The antibody covered a surface of the bacterial chemotaxis protein CheW made up of a strand carrying an exposed glutamate, a neighbouring strand, and nonpolar residues on nearby helices. All structures and binding changes described here were predicted by computation, not observed in experiments.

Target sequence: MTTNQASDLFDKGGSENLYLTVKVGDQPFGIPVLRVHDVSMAQKVTSVPLAPPEIVGALNLRGRIVTVIDVARKLKLANATTSENKNAMFVVIEYENELYSLKVDSVGEVISPDPQSFESNPSNMEQGWREVSFGICRLEGELLVLINLERFFGGAIQVDTIS

Starting antibody: VH: QVQLQESGPGLVKPSETLSLTCTVSGGSISGYYWSWVRQPPGKGLEWIGYISYSGSTNYNPSLKSRLTISVDMSKSQFSLTLSSATAADTAVYYCARGGPYSSRSYFYYWGQGTLVTVSS VL: DIVMTQSPLSLPVTPGEPASISCRSSQSDGVEYLFLFLAWYLQKPGQSPQLLIYLASNRFSGVPDRFSGSGSGTDFTLKISRVEAEDVGVYYCMQSLQFPATFGQGTRLEIK

Modelled complex:
């Protein structure tokens, strides 16, 4: 249903890969666009007792309770404990028919990198990034890490949502 | 700082070819999509089309049969030609650039615009 | 082509008061991703357009926080919490989800 409509809107060539760019720390990441449902400024969330450290809490998104994940904590980045970013953003994504909100430091725009810029993960890549990545895309002056949501959630985030 | 500047004749006769050039300074042409937008006097904005850093083009269907957009990397310029001009082509013409690697990008930088009048 | 319809087309405002501009898509099917490609521009008198909002709700660099965008699906809104004299001009929404990219017809904001 929605996938067919989205396909029609993005042209039926079938080869275009669209990513929403985000930053976590200083590192740019790409999130597959077809998985993105909402982008908004970060807001206070309701604590979830006994949740894993990467779970910020839960929020109400237009009547639905959505679990919020701190991406920096999930990836175990060295500076993940920095002061709260007042400009942080929530990116709501779909995984296995559930919605999750990813807390990131900033959001860019939707891009379609050239296919020849795609590469497998470099051997010196941060392990947290490698564990959640399809690979990378070399852009002018930057390295974009392409998020694999199946790997991102493969670490068994087991939190019942509060309805 | 990236700057865009439109240039070309301000007066074009009907049936002749409208031709404009956008000169890019303070930044690279590579990695971007380069767009033209026009605005008839007293009216709204109309997207004309783009050329990518790789030479790929996309044209508004309403203009496609008359439209050519091209790029000259050595001069940091991209150009617009619109054949068989009519009075309906009278407008301020803007060149514009969005973010890198994004054909659907928003226009972060705009030229100052140049008025082209199509009149006998 | 997706037609973007703005309302109102003319908006006189007293300085310091709020303003609100709506933008609606003609197409209701297949627009769940429209918010990712929805922008707002201001064209001040005698100037080129300038980007205010992208991704429907994100302020572009240097844009004052009195400007805010919201919306999803077919309906989008630009709000100015306290209008200042420098805000005079014509406001346009734009979609780039489907080519050709299209702009709304514009909303002229004027100071009373």
């Amino acid at each position: 249903m929605t996938t067919n409509q989205a396909s029609d809107l993005f042209d039926k060539g079938g080869s275009e890969n669209l990513y929403l760019t985000v930053k976590v720390g200083d590192q740019p990441f790409g999130i597959p666009v077809l998985r993105v449902h909402d982008v908004s400024m970060a807001q206070k969330v309701t604590s979830v007792p006994l949740a894993p450290p990467e779970i910020v809490g839960a929020l109400n998104l237009r009547g639905r309770i959505v679990t919020v994940i701190d991406v920096a904590r999930k990836l175990k980045l060295a500076n993940a404990t920095t002061s709260e970013n007042k400009n942080a953003m929530f990116v709501v994504i779909e995984y296995e028919n559930e919605l999750y909100s990813l807390k990131v430091d900033s959001v860019g725009e939707v891009i379609s990198p050239d296919p020849q810029s795609f590469e497998s993960n470099p051997s010196n890549m941060e392990q947290g990034w490698r564990e959640v990545s399809f690979g990378i895309c070399r852009l002018e002056g930057e390295l974009l890490v392409l998020i694999n949501l199946e790997r991102f959630f493969g670490g068994a985030i087991q939190v019942d949502t509060i309805s | 700082q990236v700057q865009l500047q439109e240039s070309g004749p301000g007066l074009v006769k009907p049936s002749e070819t409208l031709s404009l050039t956008c000169t890019v300074s303070g930044g690279s042409i590579s990695g971007y999509y380069w767009s033209w937008v026009r605005q008839p006097p007293g009216k709204g904005l109309e997207w004309i089309g783009y050329i990518s850093y790789s030479g790929s083009t996309n044209y508004n269907p309403s203009l496609k049969s008359r439209l050519t957009i091209s790029v000259d990397m050595s001069k940091s310029q991209f150009s617009l030609t619109l054949s068989s001009a009519t009075a309906a082509d009278t407008a301020v013409y803007y060149c514009a650039r969005g973010g890198p690697y994004s054909s659907r990008s928003y226009f972060y930088y705009w030229g100052q615009g140049t008025l082209v009048t199509v009149s006998s | 082509d997706i037609v973007m319809t703005q309302s109102p087309l003319s908006l006189p405002v007293t300085p310091g008061e709020p303003a609100s501009i709506s933008c609606r898509s003609s197409q209701s099917d297949g627009v769940e991703y429209l918010f990712l490609f929805l922008a707002w521009y201001l064209q001040k008198p005698g100037q080129s357009p300038q980007l205010l909002i992208y991704l429907a709700s994100n302020r572009f660099s240097g844009v004052p926080d009195r400007f805010s965008g919201s919306g999803s699906g077919t309906d989008f809104t630009l709000k100015i919490s306290r209008v200042e004299a420098e805000d005079v001009g014509v406001y346009y929404c734009m979609q780039s989800l489907q080519f050709p990219a299209t702009f709304g017809q514009g909303t002229r904001l004027e100071i009373k």

Numbering is sequential along each chain. Antibody residues are marked VH or VL, and unmarked residues belong to CheW. Initially, CDR-H3 hydrogen-bonded along Glu109, Val110 and Ser112, while VL Phe35 lay across His37, Asp38 and Val39. Each mutant was built on and compared with the reference, the best design up to that point.

## Mutant 1: VL position 57

With VL Ser57Leu, predicted binding went up relative to the starting antibody. This CDR-L2 serine had only grazed Val39, whereas leucine rested against Val39, Ser40 and Met89. Covering that largely nonpolar patch probably outweighed the loss of a salt bridge between VH Arg104 and Asp11. The mutant became the reference.

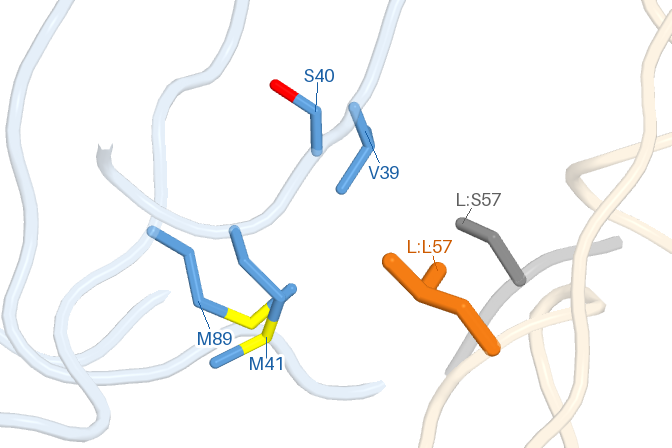
VL Ser57Leu beside Val39, Ser40 and Met89, with the old side chain gray, the new one orange and target residues blue. In every panel, a dashed line is a polar contact in that particular model; a bond that most other predictions lack is treated as absent in the text.

## Mutant 2: VH 108, VL 29 and 54

The VH Tyr108Leu/VL Asp29Ile/VL Tyr54Met mutant was predicted to engage CheW far less strongly than the reference. No reliable binding arrangement emerged. Leucine could not supply the hydrogen bond from VH Tyr108 to Glu109, and VL Tyr54 had covered Gly108, but no single substitution could be blamed.

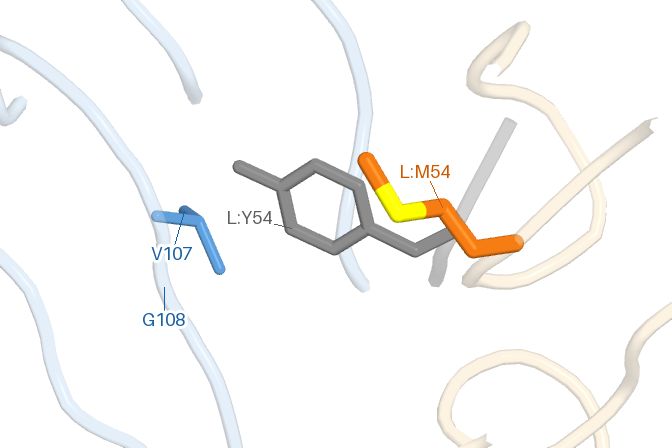
VL Tyr54Met near Val107 and Gly108.

## Mutant 3: VH 53, VL 35 and 55

With VH Tyr53His/VL Phe35Pro/VL Leu55Arg, computed binding dropped steeply. Histidine lacked the tyrosine's hydrogen bond to Asp114, and proline gave up the ring's contact with His37, Asp38 and Val39. Arginine hydrogen-bonded to the backbone of Val107 and Gly108 but left Leu20. The new polar contacts apparently could not make up for the combined losses.

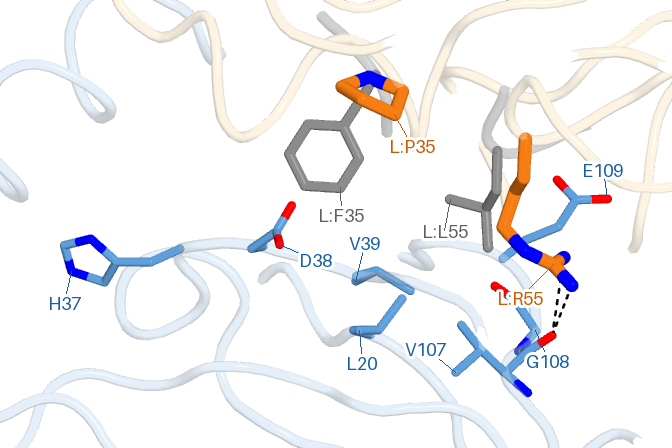
VL Leu55Arg and VL Phe35Pro with Leu20, His37 to Val39, and Val107 to Glu109.

## Mutant 4: VL position 32

In the presence of VL Glu32His, modelled binding appeared diminished. The CDR-L1 glutamate had merely brushed Ala6, and histidine made no lasting contact. Other contacts shifted, with VL Tyr33 moving from Ala6 to Leu9 and VH Tyr106 leaving Glu109, but they offered no clear explanation.

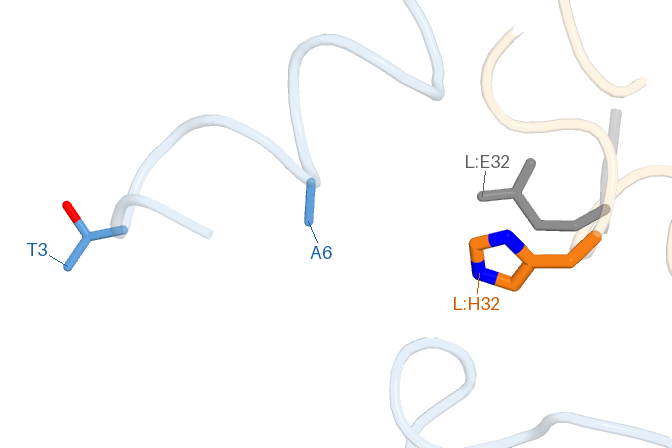
VL Glu32His near Thr3 and Ala6.

## Mutant 5: VL position 32 again

The VL Glu32Gln mutant was predicted to bind about as tightly as the reference, which was retained. Glutamine also stayed clear of the target. Because it preserves glutamate's shape without the charge, the result suggested that lost charge alone had not caused the histidine penalty.

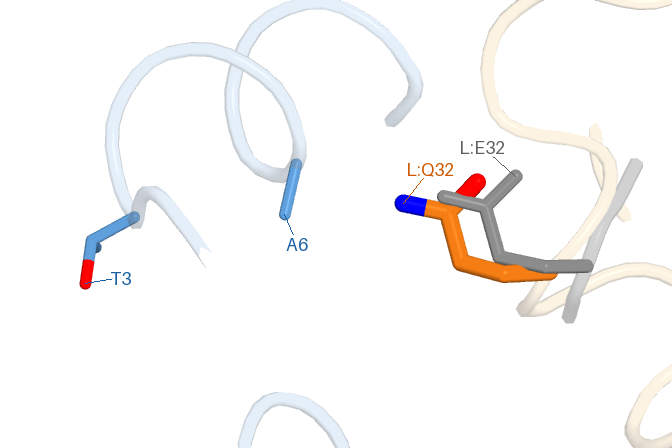
VL Glu32Gln near Thr3 and Ala6.

## Mutant 6: VH 99, VL 35 and 97

One would expect VH Gly99Ser/VL Phe35Leu/VL Leu97Ile to bind much more weakly than the reference. Serine hydrogen-bonded to Glu109, and isoleucine reached Phe10 as well as Leu9. However, VL Leu35 kept only Val39 of the stretch that phenylalanine had covered, and VL Leu55 lost Leu20. Poorer coverage of that strand was one plausible cause.

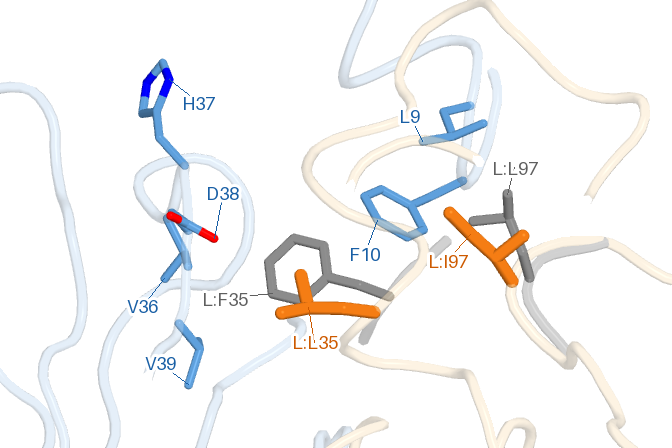
VL Phe35Leu and VL Leu97Ile with Leu9, Phe10, and Val36 to Val39.

## Mutant 7: VH 99 and 105, VL 57

VH Gly99Ser/VH Ser105Tyr/VL Leu57Phe sent predicted binding sharply down. VH Ser99 hardly reached Glu109 this time. VH Tyr105 lay against Glu109 and Val110, exchanging the serine's hydrogen bond to Glu109 for one to the Gly108 backbone. VL Phe57 kept Val39 and Met89 but lost Ser40. Added bulk may have disturbed the fit, although the individual effects could not be separated.

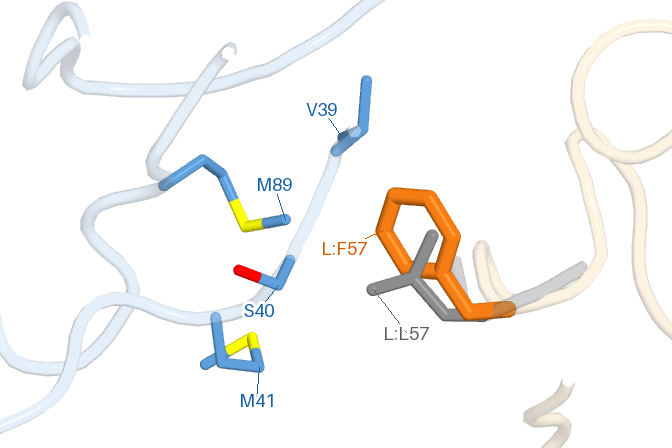
VL Leu57Phe beside Val39, Ser40 and Met89.

## Mutant 8: VH position 104

The VH Arg104Tyr mutant engaged CheW far less strongly in the prediction. This CDR-H3 arginine had only skimmed Leu9 and Phe10, while tyrosine settled against Leu18. Meanwhile, VH Ser105 lost its hydrogen bond to Glu109, and VH Tyr101 lost contact with Pro113. The ring may have gained its own contact by unsettling the loop around it.

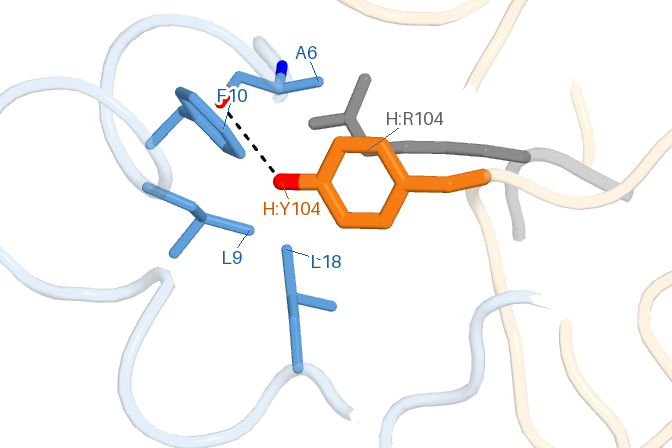
VH Arg104Tyr near Leu9, Phe10 and Leu18.

## Mutant 9: VH 53, 105 and 108

With VH Tyr53Arg/VH Ser105Met/VH Tyr108Glu, predicted binding went down. The antibody shifted on the target. Arginine did not hold Asp114 despite their opposite charges, and methionine abandoned Glu109. VH Glu108 put a negative charge beside Glu109 where a hydrogen-bond donor had been, probably adding repulsion.

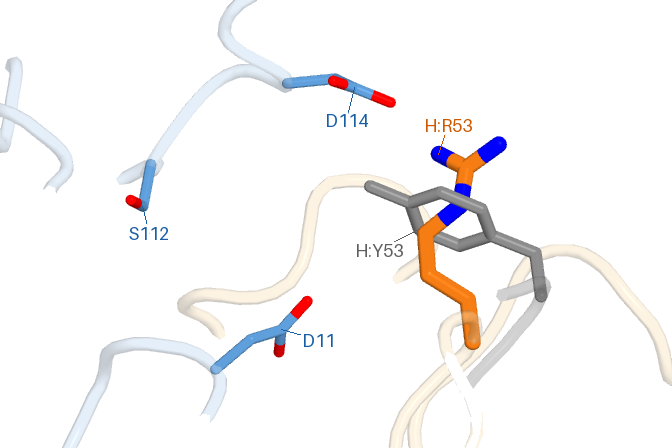
VH Tyr53Arg near Asp11, Ser112 and Asp114.

## Mutant 10: VL 58, 99 and 101

In the presence of VL Asn58Met/VL Phe99Asn/VL Ala101Pro, computed binding appeared enhanced. In CDR-L2, methionine replaced a hydrogen bond to the Val107 backbone with nonpolar contact against Met89. Neither CDR-L3 position touched the target consistently before or after. Elsewhere, VL Leu36 met the target's Val36. Methionine offered the most direct explanation but was never tested alone, and all three substitutions entered the new reference.

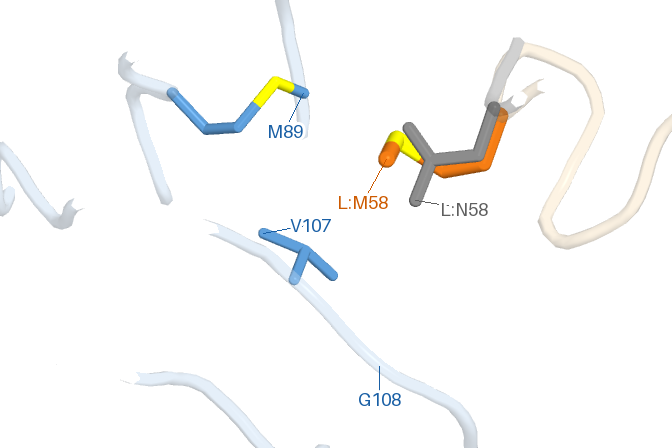
VL Asn58Met beside Met89, Val107 and Gly108.

## Mutant 11: VL 29, 35 and 57

The VL Asp29Ser/VL Phe35Leu/VL Leu57Ser mutant was predicted to bind far less tightly than the reference. VL position 29 remained peripheral, and VL Leu35 retained only Asp38. VL Ser57 hydrogen-bonded to the Val39 backbone instead of lying against that residue. Both smaller side chains thus withdrew nonpolar cover from Val39, a likely contributor to the decline.

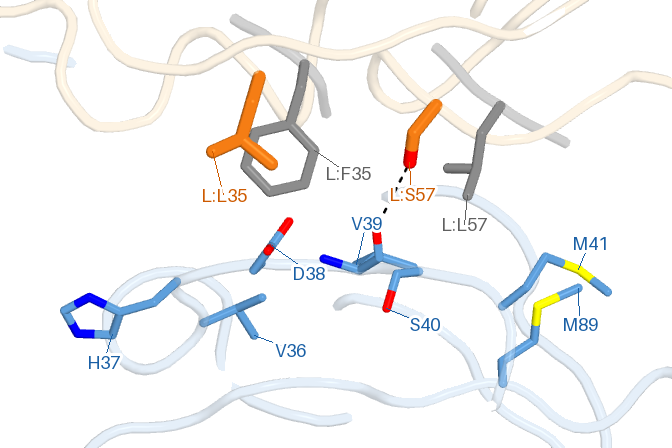
VL Phe35Leu and VL Leu57Ser along Val36 to Met41, with Met89 nearby.

## Mutant 12: VL position 54

One would expect VL Tyr54Trp to bind more tightly than the reference. In the reference, this framework tyrosine made only slight contact with Val107 and Gly108. Tryptophan lay over Gly108 and Glu109, and VH Ser102 gained a hydrogen bond to Glu109. Glycine leaves room for a broad ring to approach the backbone, and this ring may also have steadied the glutamate. The mutant became the reference.

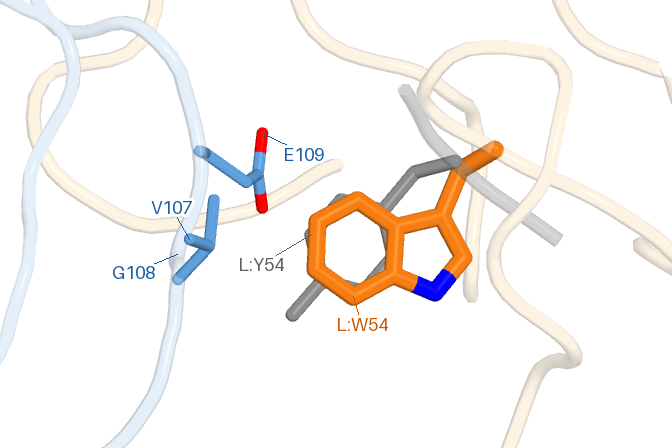
VL Tyr54Trp beside Val107, Gly108 and Glu109.

## Mutant 13: VH position 104

VH Arg104Phe lowered predicted binding. Arginine now rested against Leu18, and phenylalanine did the same, but the hydrogen bond from VH Ser102 to Glu109 disappeared. As with tyrosine earlier, a ring here seemed to interfere with the loop's hold on that glutamate.

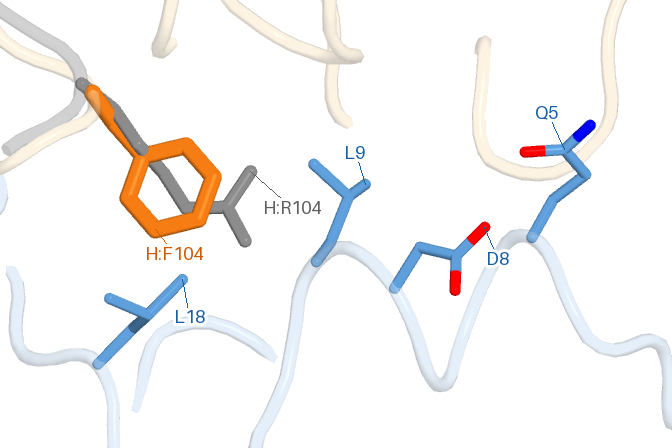
VH Arg104Phe near Leu9 and Leu18.

## Mutant 14: VL position 36

The VL Leu36Asp mutant was computed to engage CheW far less strongly than the reference. The CDR-L1 leucine had sat against the target's Val36, whereas the mutant yielded no dependable complex. Aspartate would probably have had to bury its charge among nonpolar side chains, giving up water without gaining a partner.

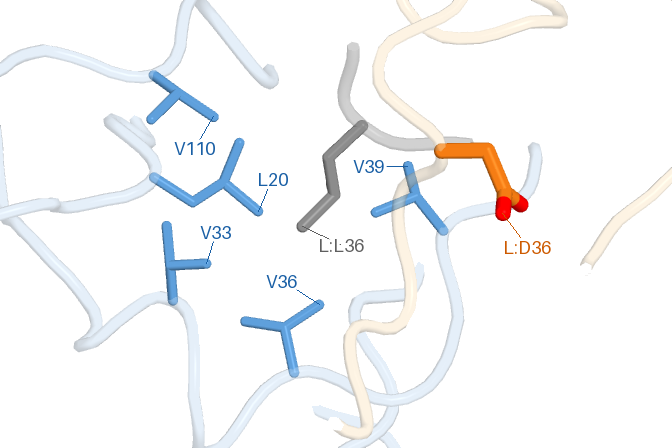
VL Leu36Asp, laid onto the reference pose, near Leu20, Val33, Val36, Val39 and Val110.

## Mutant 15: VL position 54

With VL Trp54Asn, modelled binding fell. The small polar side chain scarcely reached Gly108 and Glu109, and both VH Ser102 and VH Ser105 lost their hydrogen bonds to Glu109. This supported the inference that the large ring helped organize the neighbouring polar contacts.

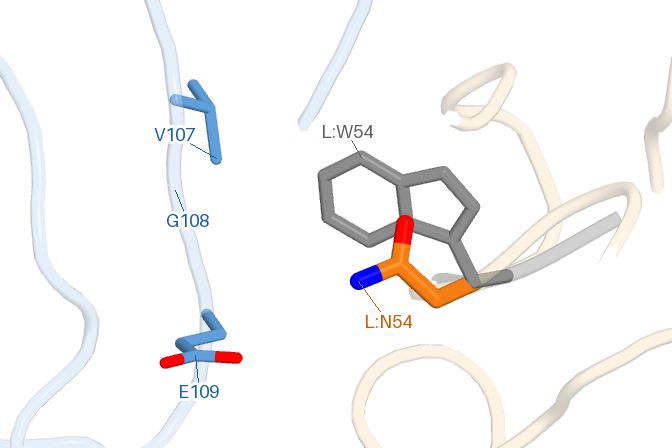
VL Trp54Asn beside Val107, Gly108 and Glu109.

## What the predictions favored

The best design was mutant 12, carrying VL Tyr54Trp/Ser57Leu/Asn58Met/Phe99Asn/Ala101Pro with VH unchanged. It was predicted to bind far better than the starting antibody, with a confidently modelled interface.

Final antibody: VH: QVQLQESGPGLVKPSETLSLTCTVSGGSISGYYWSWVRQPPGKGLEWIGYISYSGSTNYNPSLKSRLTISVDMSKSQFSLTLSSATAADTAVYYCARGGPYSSRSYFYYWGQGTLVTVSS VL: DIVMTQSPLSLPVTPGEPASISCRSSQSDGVEYLFLFLAWYLQKPGQSPQLLIWLALMRFSGVPDRFSGSGSGTDFTLKISRVEAEDVGVYYCMQSLQNPPTFGQGTRLEIK

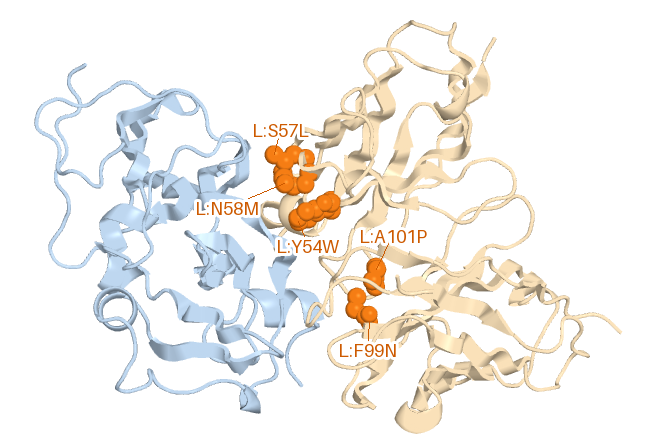
The final complex, with CheW pale blue, the antibody pale orange, and side chains that differ from the start as orange spheres.

The predictions favored surrounding Glu109 with hydrogen-bond donors: the hydroxyls of VH Ser102, Ser105 and Tyr108, and the backbone of VH Gly99. VH Tyr101 and VH Tyr53 extended this polar interface to Ser112 and Asp114.

Alongside it, they favored broad rings and nonpolar cover. Tryptophan suited VL 54 over Gly108 and Glu109, and leucine suited VL 57 against Val39 and VL 36 against Val36. VL Met58 covered Met89, VL Tyr33 covered Phe10, Val33 and Leu34, and VL Phe35 spanned His37 to Val39, although their individual contributions were not isolated.

The predictions disfavored a negative charge at VL 36, a small polar residue at VL 54 or 57, histidine at VL 32, and tyrosine or phenylalanine at VH 104. On the weaker evidence of combined substitutions, they also argued against shrinking VL Phe35 or replacing the hydroxyl-bearing residues facing Glu109 and Asp114.